# Tuning an antibody against a helix-hairpin-helix protein

The target is a helix-hairpin-helix domain-containing protein from a Pseudomonadota bacterium.

Target sequence: MTSPNQLNHHSDAPISDRRPLIDLNTAAEHELAALTSVGPARIQALVHRRPFRSWDDVARVPGISPIIIARLKRSGAELLS

Starting antibody Fv, with each chain numbered sequentially: VH: EVQLVESGGGLVQPGGSLRLSCAASGFPMIYHDVSWVRQAPGKGLEWVSVIMDLDVTNYADSVKGRFTISRHNSKNTLYLQMNSLRAEDTAVYYCARKLRGLDVWGQGTTVTVSS VL: DIVMTQSPSFLSASVGDRVTITCRASQGINSLLLAWYQQKPGKAPKLLIYAASSLHSGVPSRFSGSGSGTEFTLTISSLQPEDFATYYCQQRTFEERYTFGQGTKLEIK

Structure prediction before any mutation:
């Protein structure tokens, strides 16, 4: 029986954030594709609706729900511009 | 237009409990990380706790196990339940919203823990 | 946690002076997660700079920020009387853990 821990011996080593930060206002479409829950249609909707002044602006994009916003943030999305 | 207002501070004995509230207006709290930050008299700023999307939380080591952050999204209100209070918890407690940095702060509410 | 250390702890300067405050991190940090705050006595802090160098809305252009890795600076190009305050740097992690520097109290001569 394989232990769930055998591949992650020291996963707590500090590498400053393990995911790149991706600014929803300025990132290229290929960079947006690195975000979780973002397919081609959602990428186009995001780019079309720029700029985002706050997360409520992002929430107004069709198909964006609270769980989608949470997934975006967890995969590195930010509003930096 | 965006505001945060803290309440619930007061005088409490060591070992006691207190619940702070932070009422938000002008933005929906559900989409933003919101933190408690405290400042002891004559001292610097110390981050206490954050609540994030899907109610994921994080705590400073100094308060973990004693403090619980929560929010009620339909009331647009953040809470800090403080248990097992100690003299070193004496501070002004601020709530603060994160957007690009902590861009909106309340006026603070004072907690005094006296032995 | 990452320790943020500011220098100097106290600074006295004249109106019109150029002032620089330094913040050092105990290990390299993402500059996009570095911010500066101003706090006047009896008031809540106010955000000045986010992402190391971006001015927050309404902040006068005499304030600027720079730096990367472990060393960051806040500069006031021409000190004004209303700049009397305590200044804090602050970093955050991807998990939204925050640490503040100990603060720099700026006194106007």
């Amino acid at each position: 029986m394989t232990s769930p821990n055998q591949l992650n011996h020291h996963s707590d080593a500090p590498i400053s954030d393990r995911r790149p930060l991706i600014d929803l206002n300025t990132a290229a479409e290929h960079e947006l594709a690195a975000l979780t829950s973002v397919g081609p249609a959602r990428i186009q909707a995001l780019v079309h609706r720029r700029p985002f002044r706050s997360w409520d602006d992002v929430a107004r994009v069709p198909g964006i729900s609270p769980i989608i916003i949470a997934r975006l943030k967890r995969s590195g999305a930010e509003l930096l511009s | 237009e965006v505001q945060l207002v803290e309440s619930g501070g007061g005088l409490v004995q060591p070992g006691g409990s207190l619940r702070l509230s932070c009422a938000a207006s002008g933005f929906p709290m559900i989409y933003h990380d919101v933190s408690w930050v405290r400042q002891a008299p004559g001292k610097g700023l110390e981050w206490v706790s954050v609540i994030m999307d899907l109610d994921v939380t994080n705590y400073a080591d100094s308060v973990k196990g004693r403090f619980t952050i929560s929010r009620h999204n339909s009331k647009n209100t953040l809470y800090l339940q403080m248990n097992s209070l100690r003299a070193e918890d004496t501070a002004v407690y601020y709530c603060a919203r994160k957007l690009r940095g902590l861009d909106v702060w309340g006026q603070g509410t004072t907690v005094t823990v006296s032995s | 946690d990452i320790v943020m250390t500011q220098s100097p702890s106290f600074l006295s300067a004249s109106v019109g002076d150029r002032v620089t405050i330094t913040c050092r991190a105990s290990q390299g940090i993402n500059s996009l997660l570095l911010a500066w705050y101003q706090q006047k006595p009896g008031k809540a802090p106010k955000l000045l700079i986010y992402a190391a160098s971006s001015l927050h809305s309404g902040v006068p252009s005499r304030f600027s920020g720079s730096g990367s890795g472990t060393e960051f600076t806040l500069t006031i190009s021409s000190l004004q009387p209303e700049d009397f305050a305590t200044y804090y740097c602050q970093q955050r992690t991807f998990e939204e853990r925050y640490t503040f520097g100990q603060g720099t109290k700026l006194e106007i001569k």

Every structure and every change in binding described here is a computational prediction, unconfirmed by measurement.

## Round 1

Problem: Light-chain Arg92, in CDR-L3, forms a salt bridge with target Glu78. What does Arg92→Lys do?

Solution: Computed binding holds level, so the starting design remains the reference. Lysine keeps the charge but only grazes Glu78, suggesting that this particular bridge is dispensable.

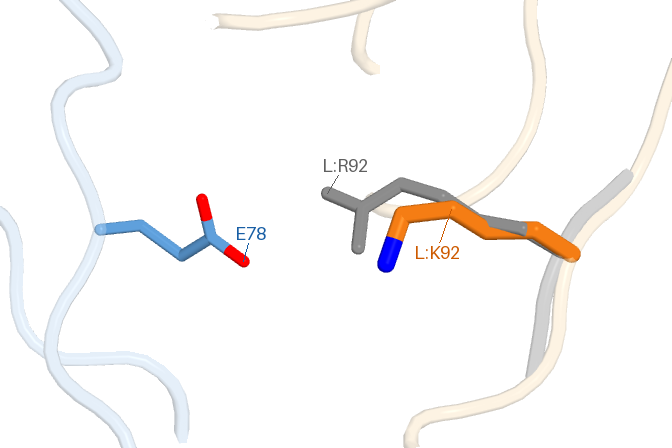
Light-chain Arg92→Lys beside target Glu78, with the old side chain gray, the new one orange and the target blue. Only one of the repeated predictions is pictured each time, with dashes for its possible hydrogen bonds; some don't hold up in repeat predictions, and the text doesn't count them.

## Round 2

Problem: Light-chain Asn30, in CDR-L1, brushes target Ser16 and Leu21. How does Asn30→Gly fare?

Solution: It scores alongside the reference and is not kept. Glycine makes no lasting contact, and the asparagine probably had little to give.

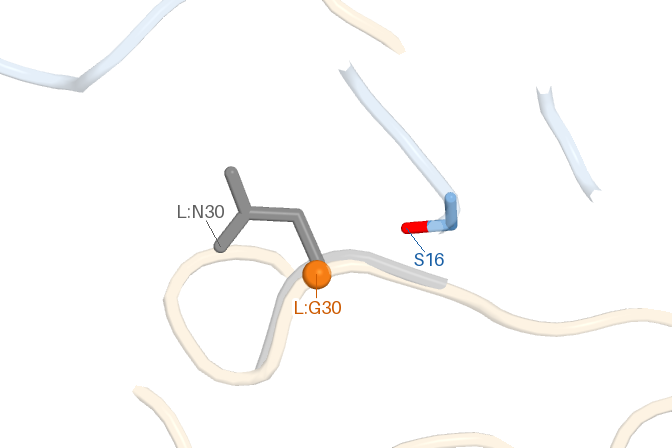
Light-chain Asn30→Gly near target Ser16.

## Round 3

Problem: Heavy-chain Lys98, in CDR-H3, also pairs with target Glu78. What follows from Lys98→Asn?

Solution: The mutation is predicted to weaken binding and is dropped. Short, neutral asparagine loses the salt bridge, and a new hydrogen bond from heavy-chain Arg100 to the backbone of target Arg53 apparently cannot compensate.

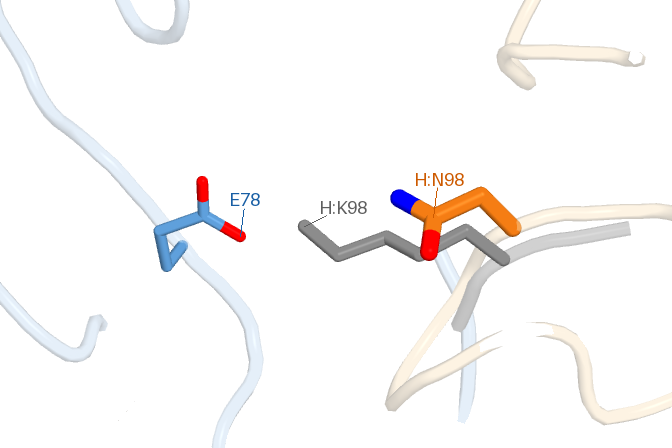
Heavy-chain Lys98→Asn near target Glu78.

## Round 4

Problem: Heavy-chain Ile30 has no stable contact, and heavy-chain His32 rests on target Trp55. Light-chain Tyr50 meets target Leu80, while light-chain Phe94 lies against target Asp17, Arg19, Leu21 and Gly76. What about heavy-chain Ile30→Tyr/His32→Arg with light-chain Tyr50→Leu/Phe94→Ala?

Solution: The variant scores far below the reference and is discarded. It has no reliably modelled pose. Removing rings from several contact points plausibly costs packing, but no single mutation can be blamed.

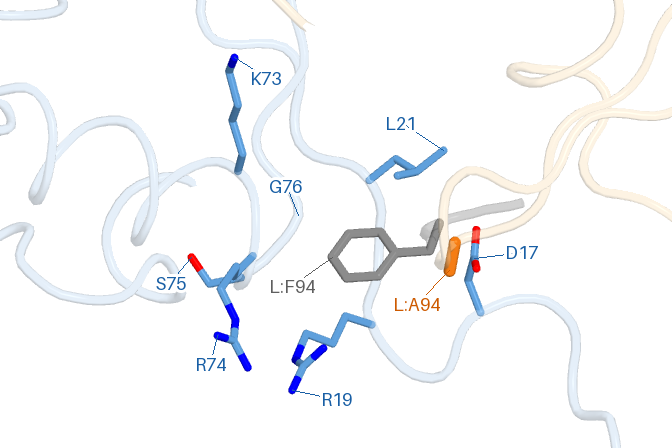
Light-chain Phe94→Ala, overlaid on the reference pose near target Asp17, Arg19 and Leu21.

## Round 5

Problem: Heavy-chain Leu99, in CDR-H3, sits against target Leu79. How does Leu99→Met compare?

Solution: Computed binding goes down, and leucine stays. Methionine touches both Leu79 and target Ser54, but heavy-chain Arg100 loses its contact with Leu79. The longer, more flexible side chain may disturb its neighbor.

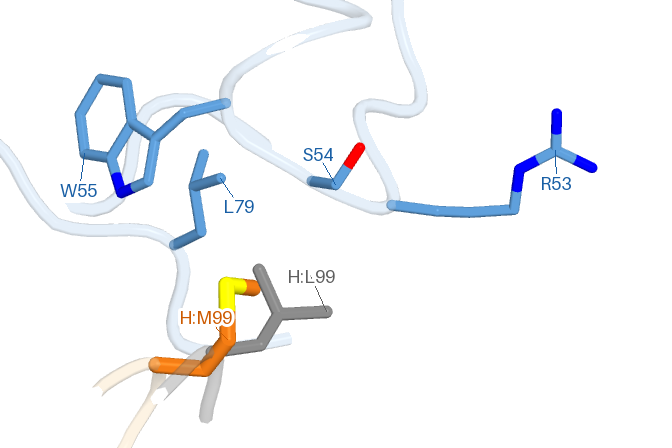
Heavy-chain Leu99→Met near target Ser54 and Leu79.

## Round 6

Problem: In CDR-H2, heavy-chain Asp53 and Leu54 touch target Ala70, and Asp53 pairs with target Lys73. Heavy-chain Ile30 makes no firm contact, and light-chain Thr93 grazes target Asp17. What comes of heavy-chain Ile30→Leu/Asp53→Arg/Leu54→Phe with light-chain Thr93→His?

Solution: The set is predicted to destabilize the complex severely and is not kept. No dependable pose emerges. Arginine could repel Lys73 and phenylalanine could crowd the target helix, though neither effect is isolated.

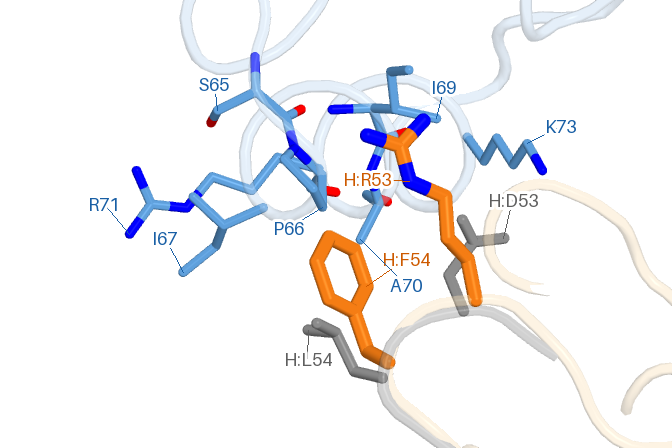
Heavy-chain Asp53→Arg/Leu54→Phe, overlaid on the reference pose near target Ala70 and Lys73.

## Round 7

Problem: Heavy-chain Asp53 lies against target Ala70 and Lys73, forming a salt bridge with the latter. What does Asp53→Pro do?

Solution: It is predicted to strengthen binding and becomes the reference. Proline gives up the bridge but still touches both residues, while heavy-chain Leu54 now reaches target Ile67. The compact, rigid ring probably settles CDR-H2 against this largely nonpolar helix face.

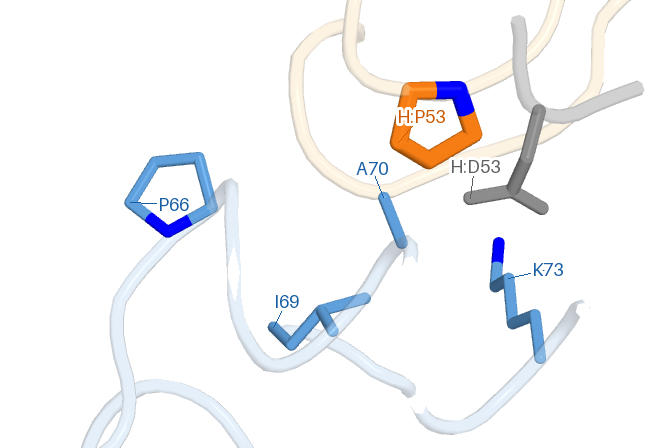
Heavy-chain Asp53→Pro against target Ala70 and Lys73.

## Round 8

Problem: Light-chain Ile29, in CDR-L1, has no consistent contact with the target. What is the effect of Ile29→Lys?

Solution: Predicted binding is essentially unchanged, and the reference stands. Lysine does form a salt bridge with target Asp17. On a probably exposed loop, such a pair may barely repay the cost of displacing water.

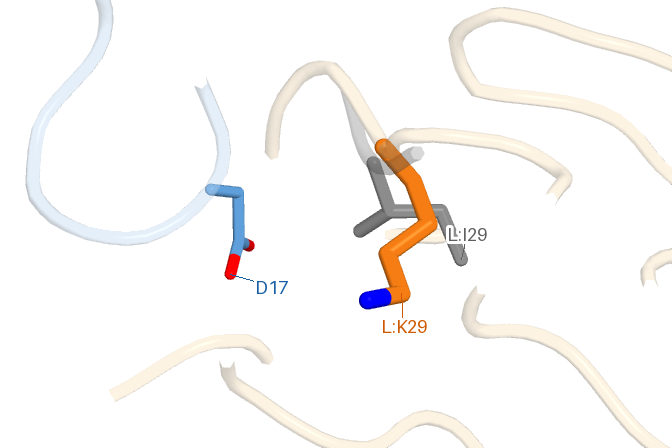
Light-chain Ile29→Lys beside target Asp17.

## Round 9

Problem: Light-chain Leu33, in CDR-L1, rests on target Leu21. How does Leu33→Ile fare?

Solution: The two designs score about equally, so leucine is retained. Isoleucine only skims Leu21, and light-chain Phe94 loses touch with it too. This patch seems to tolerate looser packing.

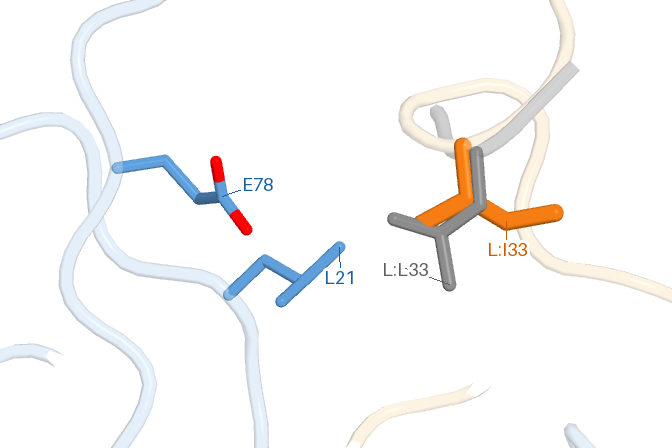
Light-chain Leu33→Ile near target Leu21.

## Round 10

Problem: Heavy-chain Tyr31, in CDR-H1, contacts target Trp55, Ala59, Pro66 and Ile69. Heavy-chain Lys98 pairs with target Glu78, heavy-chain Arg100 holds target Leu79 through Ser81, and light-chain Phe94 touches target Asp17 and Leu21. What about heavy-chain Tyr31→Glu/Lys98→His/Arg100→Trp with light-chain Phe94→His?

Solution: Computed binding drops sharply, and the set is abandoned. The pose is too uncertain to interpret. A charge in the nonpolar site around heavy-chain Tyr31 and the loss of the Lys98 bridge are both plausible causes.

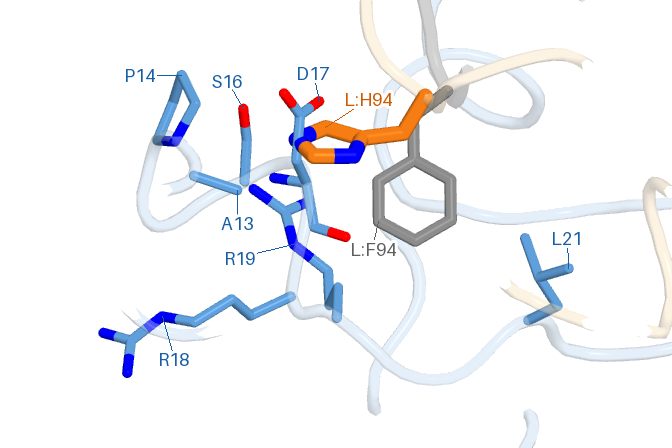
Light-chain Phe94→His, overlaid on the reference pose near target Asp17 and Leu21.

## Round 11

Problem: Light-chain Phe94, in CDR-L3, lies on target Asp17 and Leu21. What happens with Phe94→Arg alone?

Solution: This mutation is predicted to improve binding and joins the reference. Arginine keeps both contacts, runs alongside target Arg19 and hydrogen-bonds to its backbone. Its long stem and hydrogen-bonding tip apparently suit this loop well enough to outweigh the neighboring positive charge.

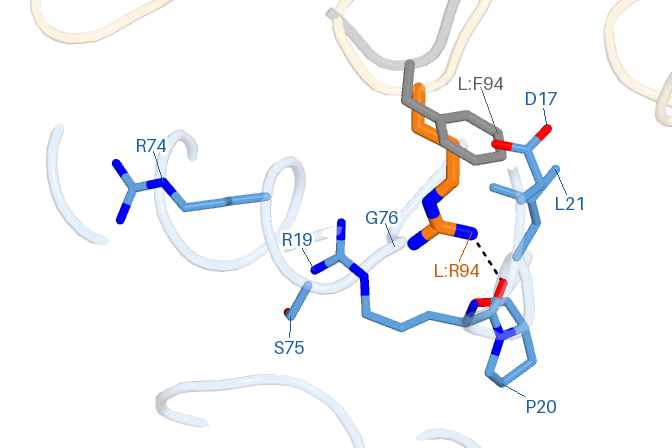
Light-chain Phe94→Arg among target Asp17, Arg19 and Leu21.

## Round 12

Problem: Light-chain Tyr50, a framework residue, leans on target Leu80. What does Tyr50→Glu do?

Solution: It is predicted to impair binding greatly, so tyrosine stays. Glutamate holds no contact with the target. A charged side chain is likely a poor substitute for a broad ring beside leucine, especially near the target's negatively charged C-terminus.

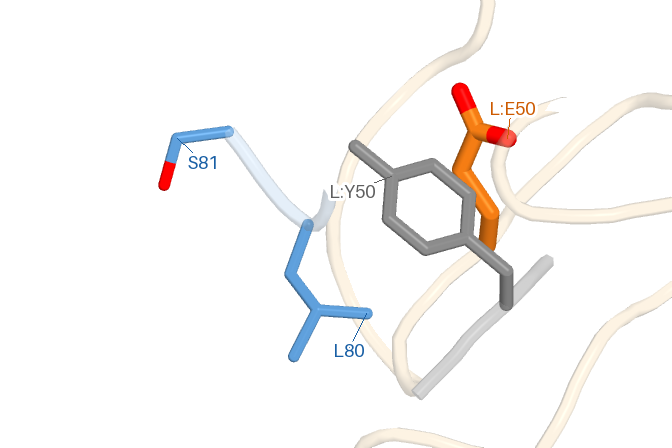
Light-chain Tyr50→Glu near target Leu80 and Ser81.

## Round 13

Problem: Heavy-chain Pro28, in CDR-H1, touches target Asp56. How does Pro28→Asn compare?

Solution: Computed binding goes up, and the reference adopts asparagine. Its backbone hydrogen-bonds to Asp56, and heavy-chain His32 gains a hydrogen bond to the same residue. Proline has no backbone NH, so the benefit may come from supplying that donor more than from the new side chain.

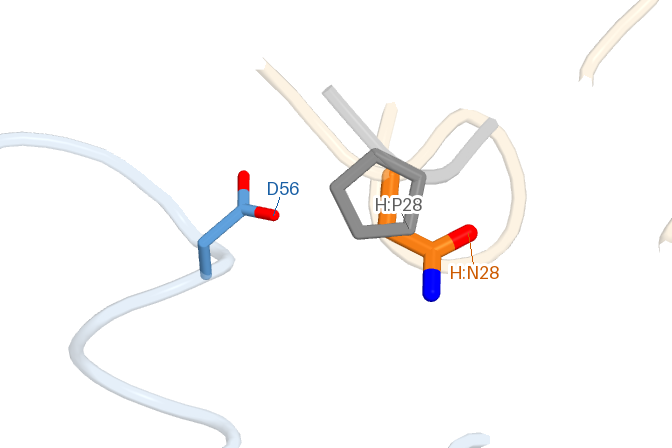
Heavy-chain Pro28→Asn beside target Asp56.

## Round 14

Problem: Heavy-chain Met29 and Met52 and light-chain His56 make no lasting target contact, while light-chain Leu32 touches target Leu21 and Leu80. What comes of heavy-chain Met29→Leu/Met52→Arg with light-chain Leu32→Tyr/His56→Tyr?

Solution: The set is predicted to stabilize the complex and is carried forward whole. Light-chain Tyr32 keeps only the Leu80 contact, heavy-chain Arg52 grazes target Lys73, and the other two still make no stable contact.

Elsewhere, heavy-chain His32 bonds to the backbone of target Trp55, and heavy-chain Asp33 meets Lys73. Light-chain Arg94 trades its bond to the backbone of target Arg19 for one to that of target Arg74. The gain may come from this wider rearrangement, but no single mutation can claim it.

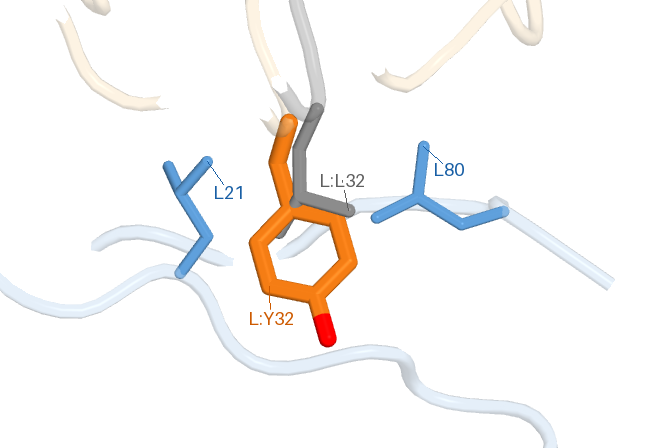
Light-chain Leu32→Tyr near target Leu21 and Leu80.

## Round 15

Problem: Heavy-chain Arg100 and light-chain Tyr50 hydrogen-bond to the backbone of target Ser81 and Leu80, respectively. Light-chain Arg92 pairs with target Glu78, and light-chain Arg94 bonds to the backbone of target Pro20 and Arg74. What about heavy-chain Arg100→Ser with light-chain Tyr50→Leu/Arg92→Asn/Arg94→Glu?

Solution: The variant scores well below the reference, a large loss, and is set aside. Those polar bonds all disappear, the new serine and leucine only brush the target's tail, and light-chain Glu94 sits near target Glu78. Lost anchors and charge repulsion probably combine, in unknown proportions.

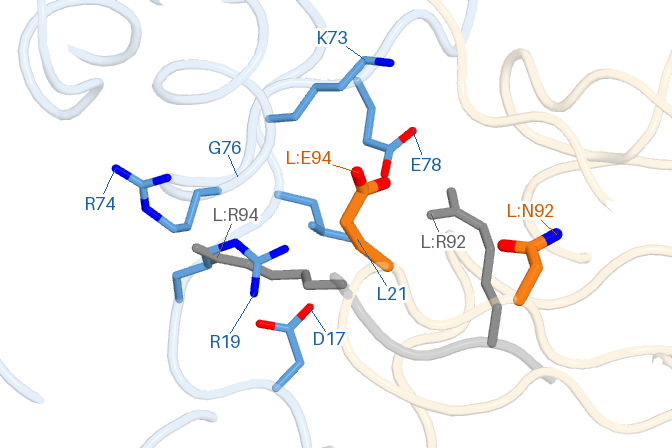
Light-chain Arg92→Asn/Arg94→Glu near target Arg19, Arg74 and Glu78.

## Round 16

Problem: Heavy-chain Arg52, in CDR-H2, lightly touches target Lys73. What is the effect of Arg52→Leu?

Solution: It is predicted to weaken binding, and arginine remains. Leucine makes no stable contact, heavy-chain Asp33 loses Lys73, and light-chain Tyr32 loses target Leu80. Light-chain Arg94 also shifts its backbone bond from target Arg74 back to Arg19. With part of the round 14 rearrangement undone, Arg52 appears to help indirectly, perhaps by positioning Asp33.

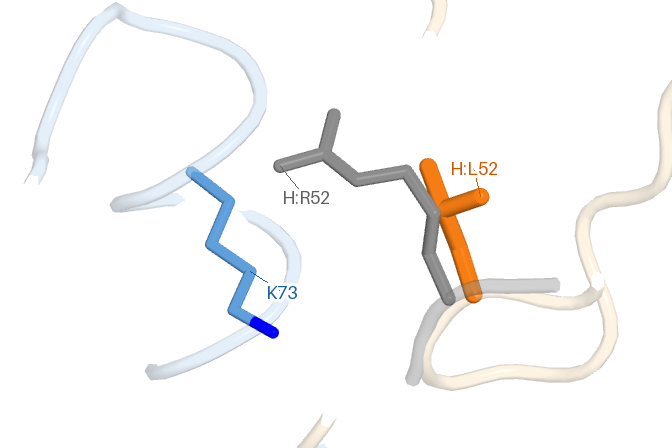
Heavy-chain Arg52→Leu near target Lys73.

## Round 17

Problem: Heavy-chain Tyr31 contacts target Trp55, Asp56, Ala59, Pro66 and Ile69, and heavy-chain Leu54 covers target Pro66, Ile67 and Ala70. Light-chain Gly28 grazes target Ser16, and light-chain Tyr32 meets target Leu80. How does heavy-chain Tyr31→Asp/Leu54→Thr with light-chain Gly28→Asn/Tyr32→Ile fare?

Solution: Computed binding falls steeply, and the reference is unchanged. No trustworthy pose is found. As in round 10, an acid replaces heavy-chain Tyr31 at a mostly nonpolar site, which is suggestive, although other mutations accompany it both times.

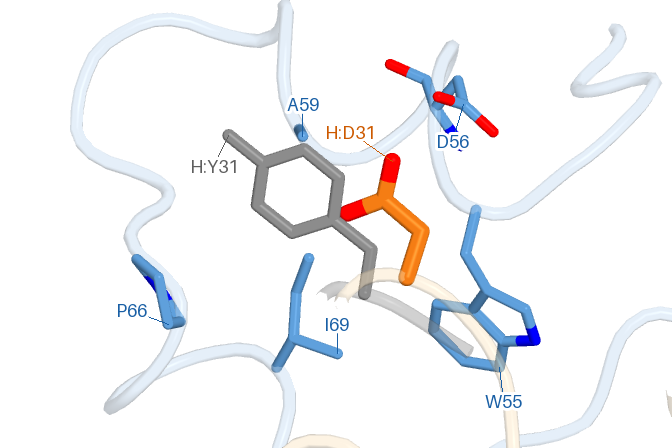
Heavy-chain Tyr31→Asp, overlaid on the reference pose near target Trp55, Asp56, Pro66 and Ile69.

## What the predictions favor

The best design is the round 14 reference: VH: EVQLVESGGGLVQPGGSLRLSCAASGFNLIYHDVSWVRQAPGKGLEWVSVIRPLDVTNYADSVKGRFTISRHNSKNTLYLQMNSLRAEDTAVYYCARKLRGLDVWGQGTTVTVSS VL: DIVMTQSPSFLSASVGDRVTITCRASQGINSYLLAWYQQKPGKAPKLLIYAASSLYSGVPSRFSGSGSGTEFTLTISSLQPEDFATYYCQQRTREERYTFGQGTKLEIK

It carries heavy-chain Pro28→Asn/Met29→Leu/Met52→Arg/Asp53→Pro and light-chain Leu32→Tyr/His56→Tyr/Phe94→Arg. It scores far above the start, with a confidently modelled interface.

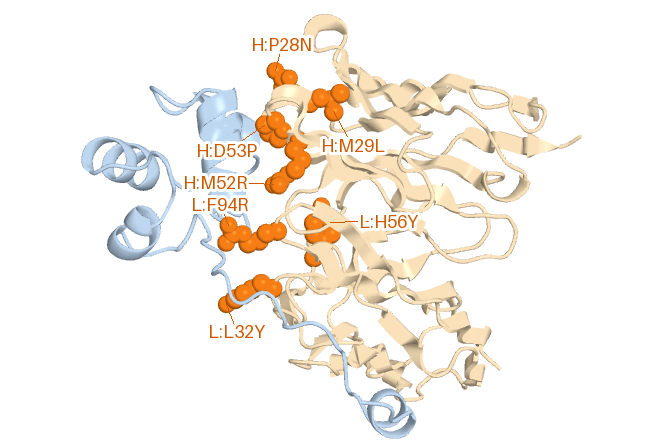
The final complex, with the target pale blue, the antibody pale orange and side chains that differ from the start as orange spheres.

On the target's helices, the predictions favor nonpolar packing edged with hydrogen bonds. Heavy-chain Tyr31 fills the site around target Trp55, Pro66 and Ile69, while heavy-chain Pro53 and Leu54 cover the face around target Ala70. Target Asp56 accepts bonds from heavy-chain His32 and the backbone NH at heavy-chain position 28. Target Lys73 pairs with heavy-chain Asp33, apparently supported by Arg52.

Along the target's tail, they favor a positive heavy-chain Lys98 for target Glu78 and heavy-chain Leu99 against target Leu79. Light-chain Tyr50 and heavy-chain Arg100 supply hydrogen bonds to the tail's backbone. At light-chain position 94, arginine is preferred to phenylalanine, probably because it can both pack and bond to the target's backbone.

The substitutions to avoid are glutamate at light-chain 50, asparagine at heavy-chain 98, methionine at heavy-chain 99 and leucine at heavy-chain 52. Acids at heavy-chain 31 look risky on less direct evidence, as does replacing several contact residues at once. A salt bridge alone is no guarantee of better predicted binding, and each should be weighed against the packing around it.